Binder design against a bacterial acyltransferase

Target sequence: MAFDEVAQRFPPESHAMFVALAYAKLNGVRKEKYLAAKALGYELASYVSSHATVLNDGRIGENVFLLEDNTIQPFVSIGNNVTLWSGNHIGHHSTIHDHCFLASHIVVSGGVVIEEQSFIGVNATLRDHITIGSRCVVGAGALLLGDADADGVYIGTKTERRPVPSTELRKI

Starting minibinder: MESWSERFNKAMFEILKKAGAEFEKLAKSGKIKEDSLIPFLYHKKKDKIVILVEIDGELKPLEVKLR

Predicted complex (target, then binder):
């Protein structure tokens, strides 16, 4: 069936919807489908794993996909249509705005603002009190110590193979 | 009294444990892509989730029963 036909088979009066998508077109496809589901009249569900530590009084929007081993500290605000894969730390007083995708094992320090539709790659670290502008791409392992302007791309440092064989190392 | 949102979370937790094999089959066949749409439809009174999966531009049901 086409997406527009879903409401006929699964009426919004009796059904909630949860829209799952990754980050295609920098979260743009998921944003589009989320807005389309709302336009069809659905209440949007959120999934918050029972294995997450949620300390923000449930200040979590709709269509959120929050997986296990996330720590959500006090006074954090999580917007609508946000995805947090496993194992992130979201520091106290931080705000994650709508349509963001956070991969795994990210450290968001305290008082951080992540503006709409940004992608944060695995194992990135965001210093306290910085702002990540809208539609940023923060690559795997990136360390951000200052604000990121909207539409920015930040790549972590790539590890290169050394010429010395591991069997010749004297100590690790 | 448990809200429909709380019931959805319990149902979804069970589905996420059980649906992996079906999604793995679809991925290996090449039928689902990175940008494939997967709507979950939750009947608030019947406590039932229907999973739709986008295959070749069409949404098709992948039903997983709740116990």
């Amino acid at each position: 069936m086409a997406f527009d036909e879903v409401a006929q088979r699964f009426p919004p009066e009796s059904h909630a919807m949860f829209v799952a998508l990754a980050y295609a077109k920098l979260n743009g496809v998921r944003k589009e489908k989320y807005l389309a589901a709302k336009a069809l009249g659905y209440e949007l569900a959120s999934y918050v794993s029972s294995h997450a530590t949620v300390l923000n009084d449930g200040r979590i929007g709709e269509n959120v996909f929050l997986l296990e081993d996330n720590t959500i500290q006090p006074f954090v605000s999580i917007g609508n249509n946000v995805t947090l894969w496993s194992g992130n730390h979201i520091g106290h007083h931080s705000t994650i705005h709508d349509h963001c995708f956070l991969a795994s094992h990210i450290v968001v320090s305290g008082g951080v603002v992540i503006e709409e539709q940004s992608f944060i790659g695995v194992n990135a670290t965001l210093r306290d009190h910085i702002t990540i502008g809208s539609r940023c791409v923060v690559g795997a392992g990136a360390l951000l110590l200052g604000d990121a302007d909207a539409d920015g791309v930040y790549i972590g440092t790539k590890t290169e193979r050394r010429p010395v064989p591991s069997t010749e190392l004297r100590k690790i | 009294m448990e809200s429909w949102s709380e019931r959805f979370n319990k149902a979804m937790f069970e589905i996420l444990k059980k649906a992996g094999a079906e999604f793995e089959k679809l991925a290996k066949s090449g039928k689902i892509k990175e940008d494939s749409l997967i709507p979950f439809l939750y009947h608030k009174k019947k406590d039932k989730i229907v999973i739709l999966v986008e295959i070749d531009g069409e949404l098709k049901p992948l039903e997983v029963k709740l116990r």

All structures and binding outcomes here are computed predictions, and none has been tested by experiment.

Trial 1. Introducing E to R at position 34, L to F at 41 and Y to S at 42 in the binder is predicted to lower binding. The binder adopts a different pose. Its L41 lies against target V6, F10, M17 and Y42, whereas F41 meets target Y47, and the backbone hydrogen bond from position 42 moves from target A16 to S46. R34 finds no steady partner. Losing the original strand pairing may explain the drop. The starting design remains the template, the best design so far.

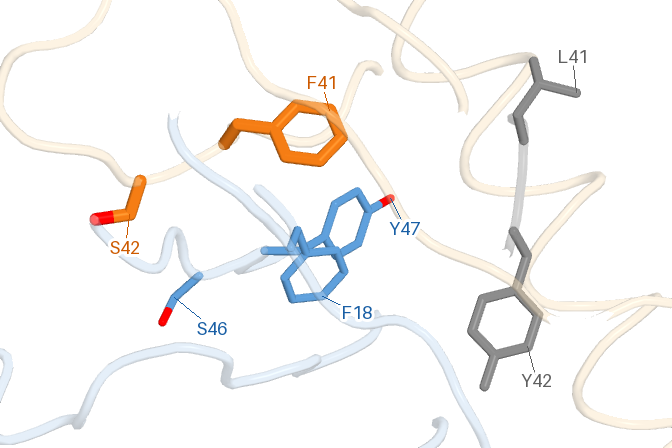
L to F at 41 and Y to S at 42 near target F18, S46 and Y47, with the old binder laid onto the new pose (old side chains gray, new orange, target residues blue). Dashes in these pictures mark polar contacts in a single prediction; a bond that most other predictions lack is treated as absent in the text.

Trial 2. After S to R at position 5, F to E at 13 and V to T at 50, the binder is predicted to bind more tightly. On the binder's helix, R5 adds a salt bridge to target E43 and a hydrogen bond to the target's L44 backbone. E13 trades packing on target H51 for hydrogen bonds with target Y47 and S50, while T50 still touches target F10. The new polar contacts plausibly outweigh a lost bond from binder N9 to target S46. All three swaps enter the template.

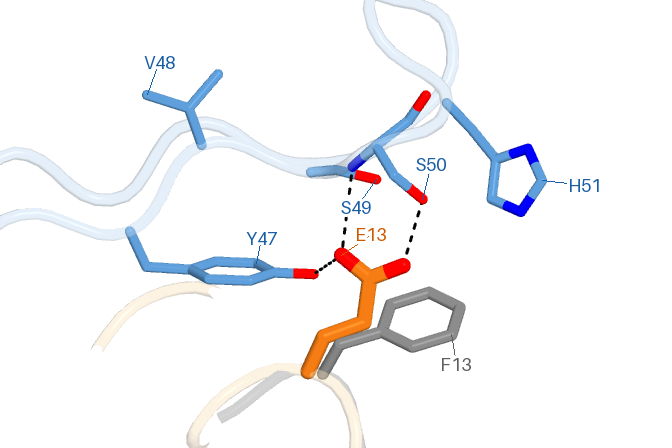
F to E at 13, with target Y47 through H51.

Trial 3. As modelled, W to Y at position 4, M to F at 12, I to E at 38 and E to S at 58 leave the binder holding the target far less tightly. Y4 misses target A45, which the larger W4 reaches, and E38 loses the backbone pairing with target A20. Binder R5 also loses its salt bridge. New contacts from F12 to target F65 and from S58 to target M1 apparently cannot compensate.

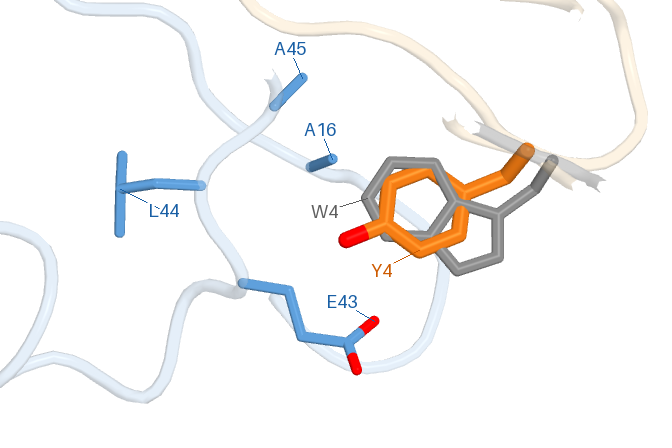
W to Y at 4, with target A16, E43, L44 and A45.

Trial 4. The swaps E to R at position 34, H to F at 43 and E to A at 58 are computed to be strongly negative for binding. R34 gives up a hydrogen bond to target Y23, F43 only grazes target H15, and A58 leaves target M1. Binder L37 also comes away from target F3 and K33, suggesting that the loop leading into the first strand has loosened.

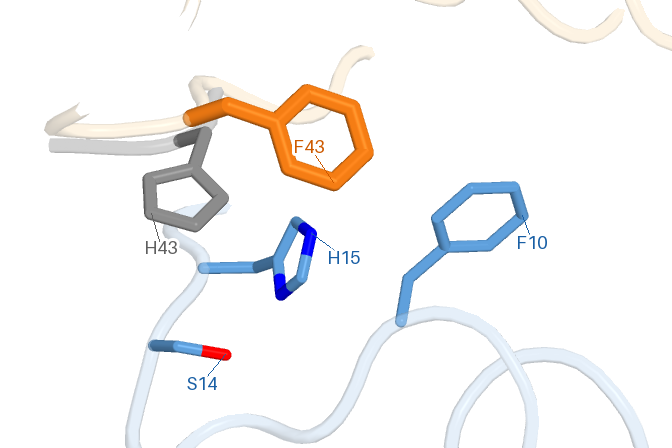
H to F at 43, with target F10, S14 and H15.

Trial 5. With W to N at position 4, H to L at 43, K to H at 44 and L to M at 59, the predicted binding verdict is much worse. No reliable placement of the binder emerges, so the new contacts are unknown. The swaps remove the large ring of W4 and the salt bridge from binder K44 to target E43, and alter residues touching target H15, M1 and F3. Disturbing several anchors together may be too much.

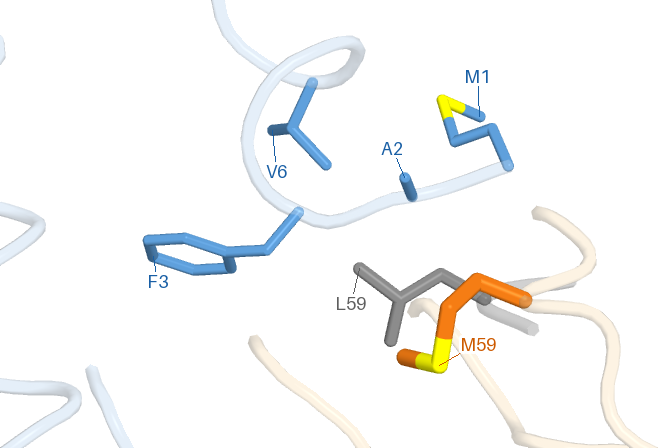
L to M at 59, with target M1, A2, F3 and V6.

Trial 6. Introducing E to P at position 34, P to L at 39, F to Y at 40 and Y to F at 42 is expected to raise binding. P34 exchanges the hydrogen bond to target Y23 for a backbone bond with target A22, and neighboring D35 gains one to target A24. Proline may steady this loop, while leucine suits a strand better and adds target V19 to the F3 and M17 contacts of position 39. Y40 and F42 preserve backbone pairing with target F18 and A16, though Y40 stops packing on target A20. The four swaps join the template and share the credit.

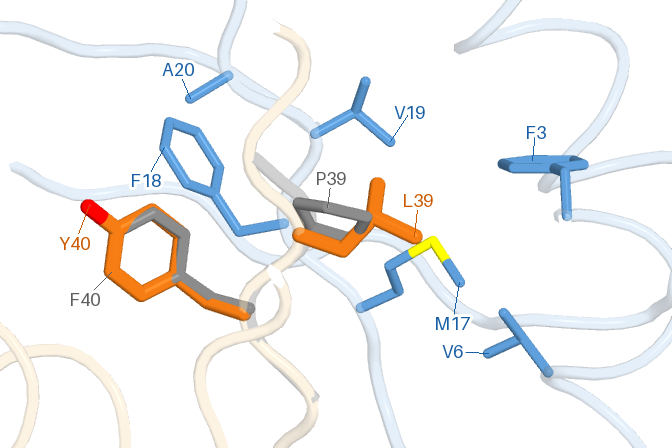
F to Y at 40 and P to L at 39, with target F3, V6 and M17 through A20.

Trial 7. After D to V at position 35, S to W at 36, L to W at 37 and K to V at 44, the binder is predicted to bind much more loosely. V35 loses the aspartate's hydrogen bonds to the backbone of target Y23 and A24, and V44 cannot form the salt bridge to target E43. Binder P34 also loses its bond to target A22. W36 adds little and W37 keeps the leucine's partners, so the missing polar contacts are the likelier cause.

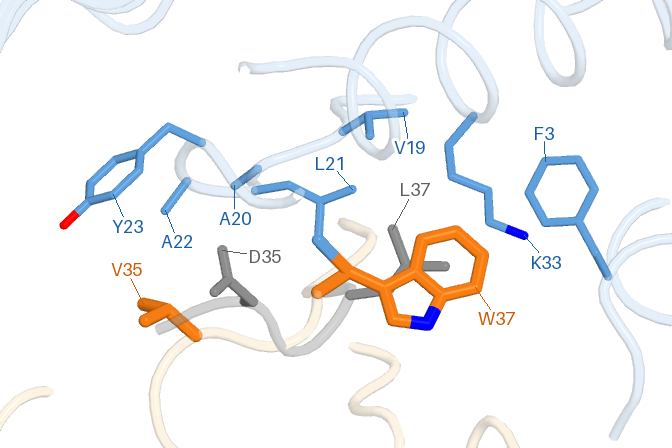
L to W at 37 and D to V at 35, with target F3, V19 through Y23, and K33.

Trial 8. As modelled, M to I at position 12, E to M at 13, T to I at 50 and L to M at 59 weaken the binder's hold. The shorter, branched I12 no longer reaches target F18, and M13 rests on target Y47 without the glutamate's hydrogen bonds. M59 trades target F3 for V6, while I50 stays on target F10. The helix seems to lose both packing and polar support, and binder P34 again parts from target A22.

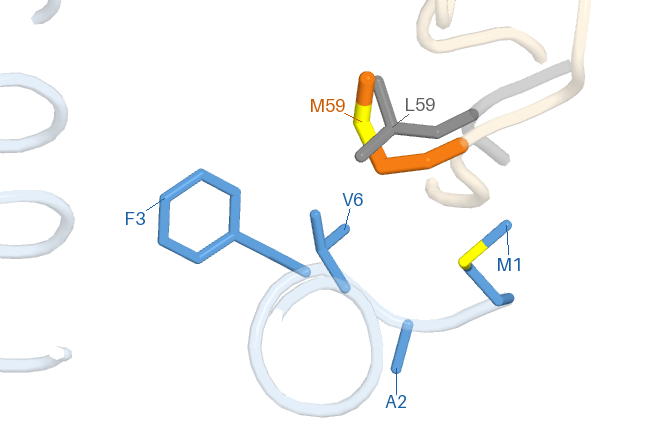
L to M at 59, with target M1, A2, F3 and V6.

Trial 9. The swaps W to K at position 4, L to F at 37, L to Y at 41 and E to M at 58 are computed to be negative for binding. K4 forms a salt bridge with target E43 but gives up the tryptophan's packing, and F37 loses target F3. Y41 retains the leucine's partners, so an aromatic ring here need not change the pose. M58 settles against target M1, yet the gains appear too small to replace the lost nonpolar contact.

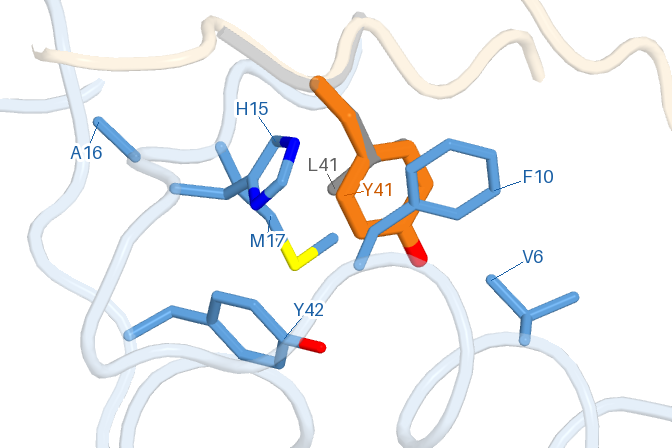
L to Y at 41, with target V6, F10, H15, A16, M17 and Y42.

Trial 10. With M to G at position 1, I to T at 38 and P to E at 61, the predicted binding verdict is steady. Binder position 1 has no stable contact either way, and T38 keeps the backbone bond to target A20. E61 gains a salt bridge to target R9 while binder L37 slips off target L21, changes that may offset each other. The template is unchanged.

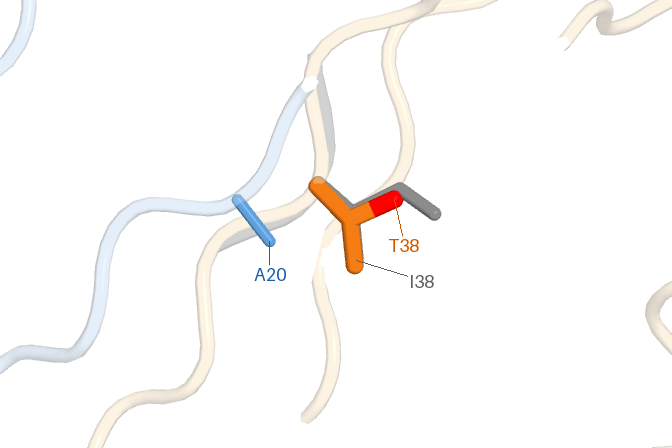
I to T at 38, with target A20.

Trial 11. Introducing I to T at position 38, H to D at 43 and K to E at 45 is predicted to leave binding intact. T38 again pairs with target A20, perhaps because threonine, branched like isoleucine, suits a strand. D43 touches target H15 as the histidine does, and position 45 stays clear of the target. These swaps are not carried forward.

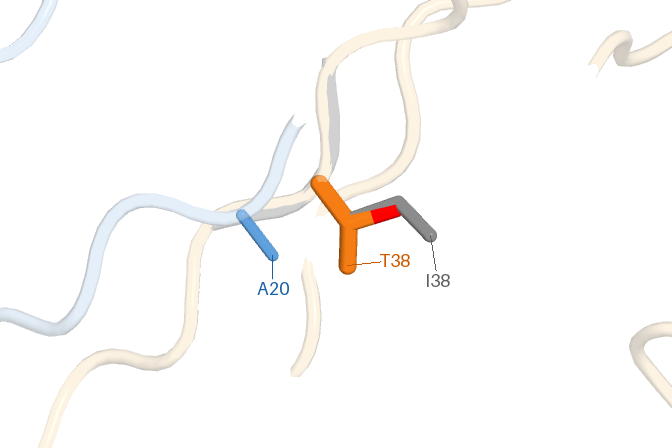
I to T at 38, with target A20.

Trial 12. After F to T at position 8, H to T at 43 and L to V at 59, the binder is expected to bind far more loosely. F8 spans target F18, A45 and S46, whereas the small T8 merely brushes A45. V59 holds its backbone bond to target M1 but falls short of target F3. T43 still meets target H15, so the reduced nonpolar bulk at 8 and 59 is the more plausible cause.

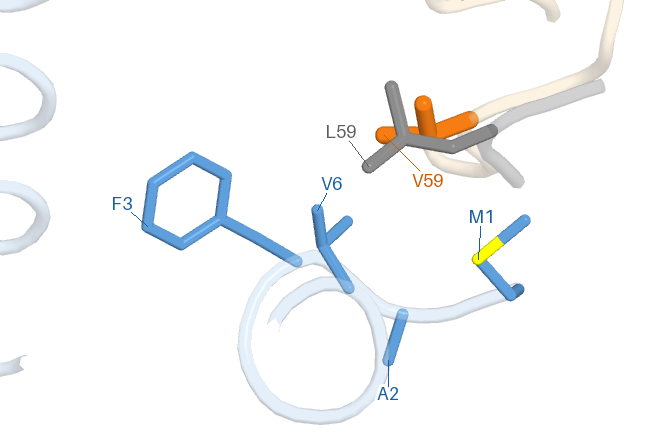
L to V at 59, with target M1, A2, F3 and V6.

Trial 13. As modelled, F to E at position 8, M to V at 12, E to M at 13 and L to I at 37 leave the binder much less tightly attached. Neither E8 nor V12 reaches target F18, M13 forfeits the hydrogen bonds to target Y47 and S50, and I37 loses target F3. E8 does bond to the target's S46 backbone, but that seems a poor substitute for covering an aromatic ring.

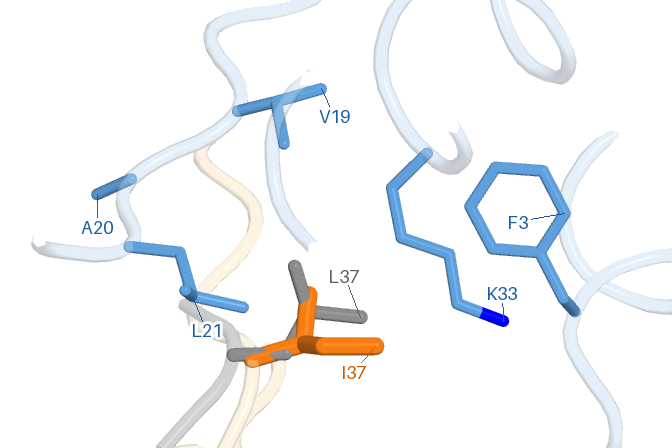
L to I at 37, with target F3, V19, A20, L21 and K33.

Trial 14. The swaps D to L at position 35, Y to W at 40 and E to I at 58 are computed to reduce binding. L35 rests on target A22 but loses the hydrogen bonds to target Y23 and A24, and binder P34's backbone bond goes too. W40 keeps the tyrosine's contacts with target F18, and I58 gains target M1. The loop is the main suspect, although binder L16 also leaves target F65.

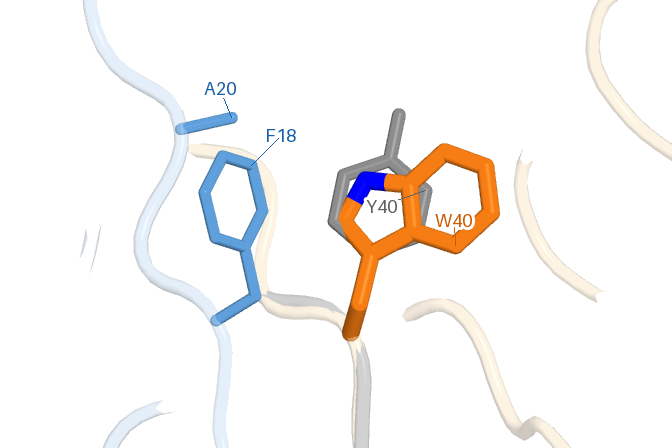
Y to W at 40, with target F18 and A20.

Trial 15. With M to G at position 1, K to V at 10, E to V at 14 and H to D at 43, the predicted binding verdict is about the same. Binder positions 1, 10 and 14 make no lasting target contact before or after, which probably explains their tolerance. D43 again lies against target H15. The template stays as it is.

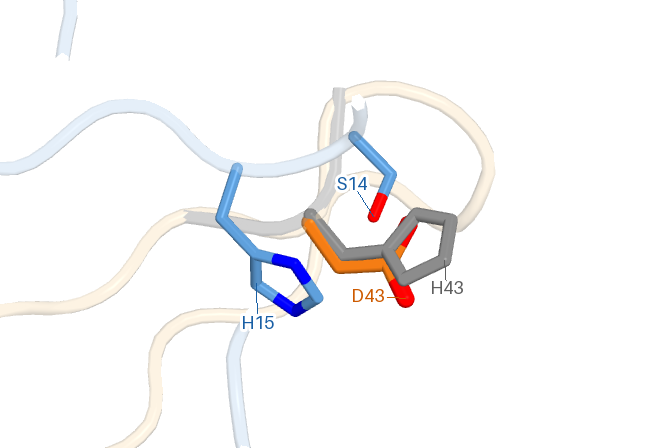
H to D at 43, with target S14 and H15.

Trial 16. Introducing W to Y at position 4, M to Y at 12 and I to F at 38 is expected to lower binding sharply. Y4 retains only target A16. Y12 reaches target F65 but loses target F18, and binder L16 comes off target Y47 and F65, perhaps crowded by the new ring. F38 keeps its backbone bond to target A20, which points toward the helix swaps as the cause.

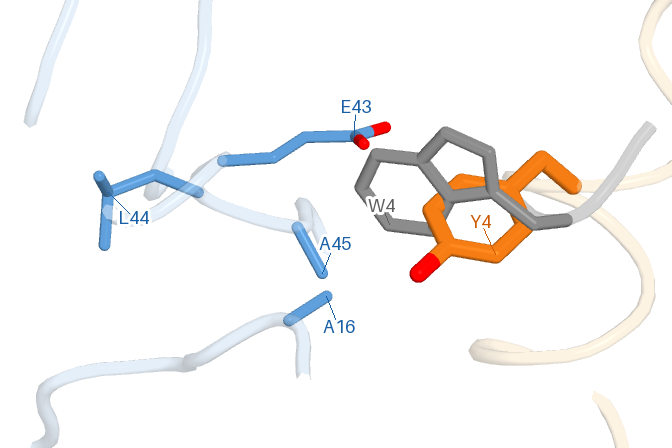
W to Y at 4, with target A16, E43, L44 and A45.

The best design is the template from trial 6, which also carries the swaps of trial 2. It has a confidently modelled interface and is predicted to bind better than the start.

Final sequence: MESWRERFNKAMEEILKKAGAEFEKLAKSGKIKPDSLILYLFHKKKDKITILVEIDGELKPLEVKLR

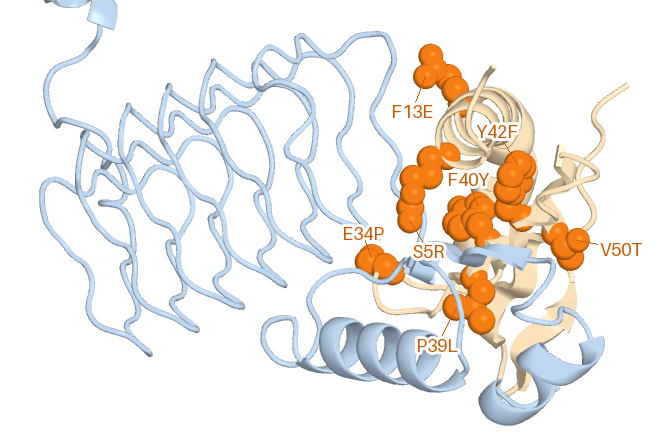
The final complex, with the target pale blue, the binder pale orange and side chains that differ from the start as orange spheres.

Against this target, the predictions favor a binder strand, positions 38 to 44, whose backbone pairs with target A20, F18, A16 and S14. Leucines at binder 37, 39, 41, 52 and 59 cover the largely nonpolar surface around target M1, F3, V6, F10 and M17. On the binder's helix, the predictions favor large aromatics at 4 and 8, flexible methionine at 12 and leucine at 16, which together cover target A16, F18, A45, Y47 and F65.

The favored polar contacts run from binder R5 to the target's L44 backbone, E13 to target Y47 and S50, D35 to target Y23 and A24, and K44 to target E43. Binder P34 adds a backbone bond to target A22. Binder positions 1, 10, 14 and 45 appear tolerant, as do threonine at 38 and aspartate at 43.

The predictions argue against shrinking W4 or F8, putting branched or aromatic residues at 12, replacing the leucines at 37 and 59, and making 13, 35 or 44 nonpolar. Because every trial combines swaps, these preferences are inferences from groups of changes.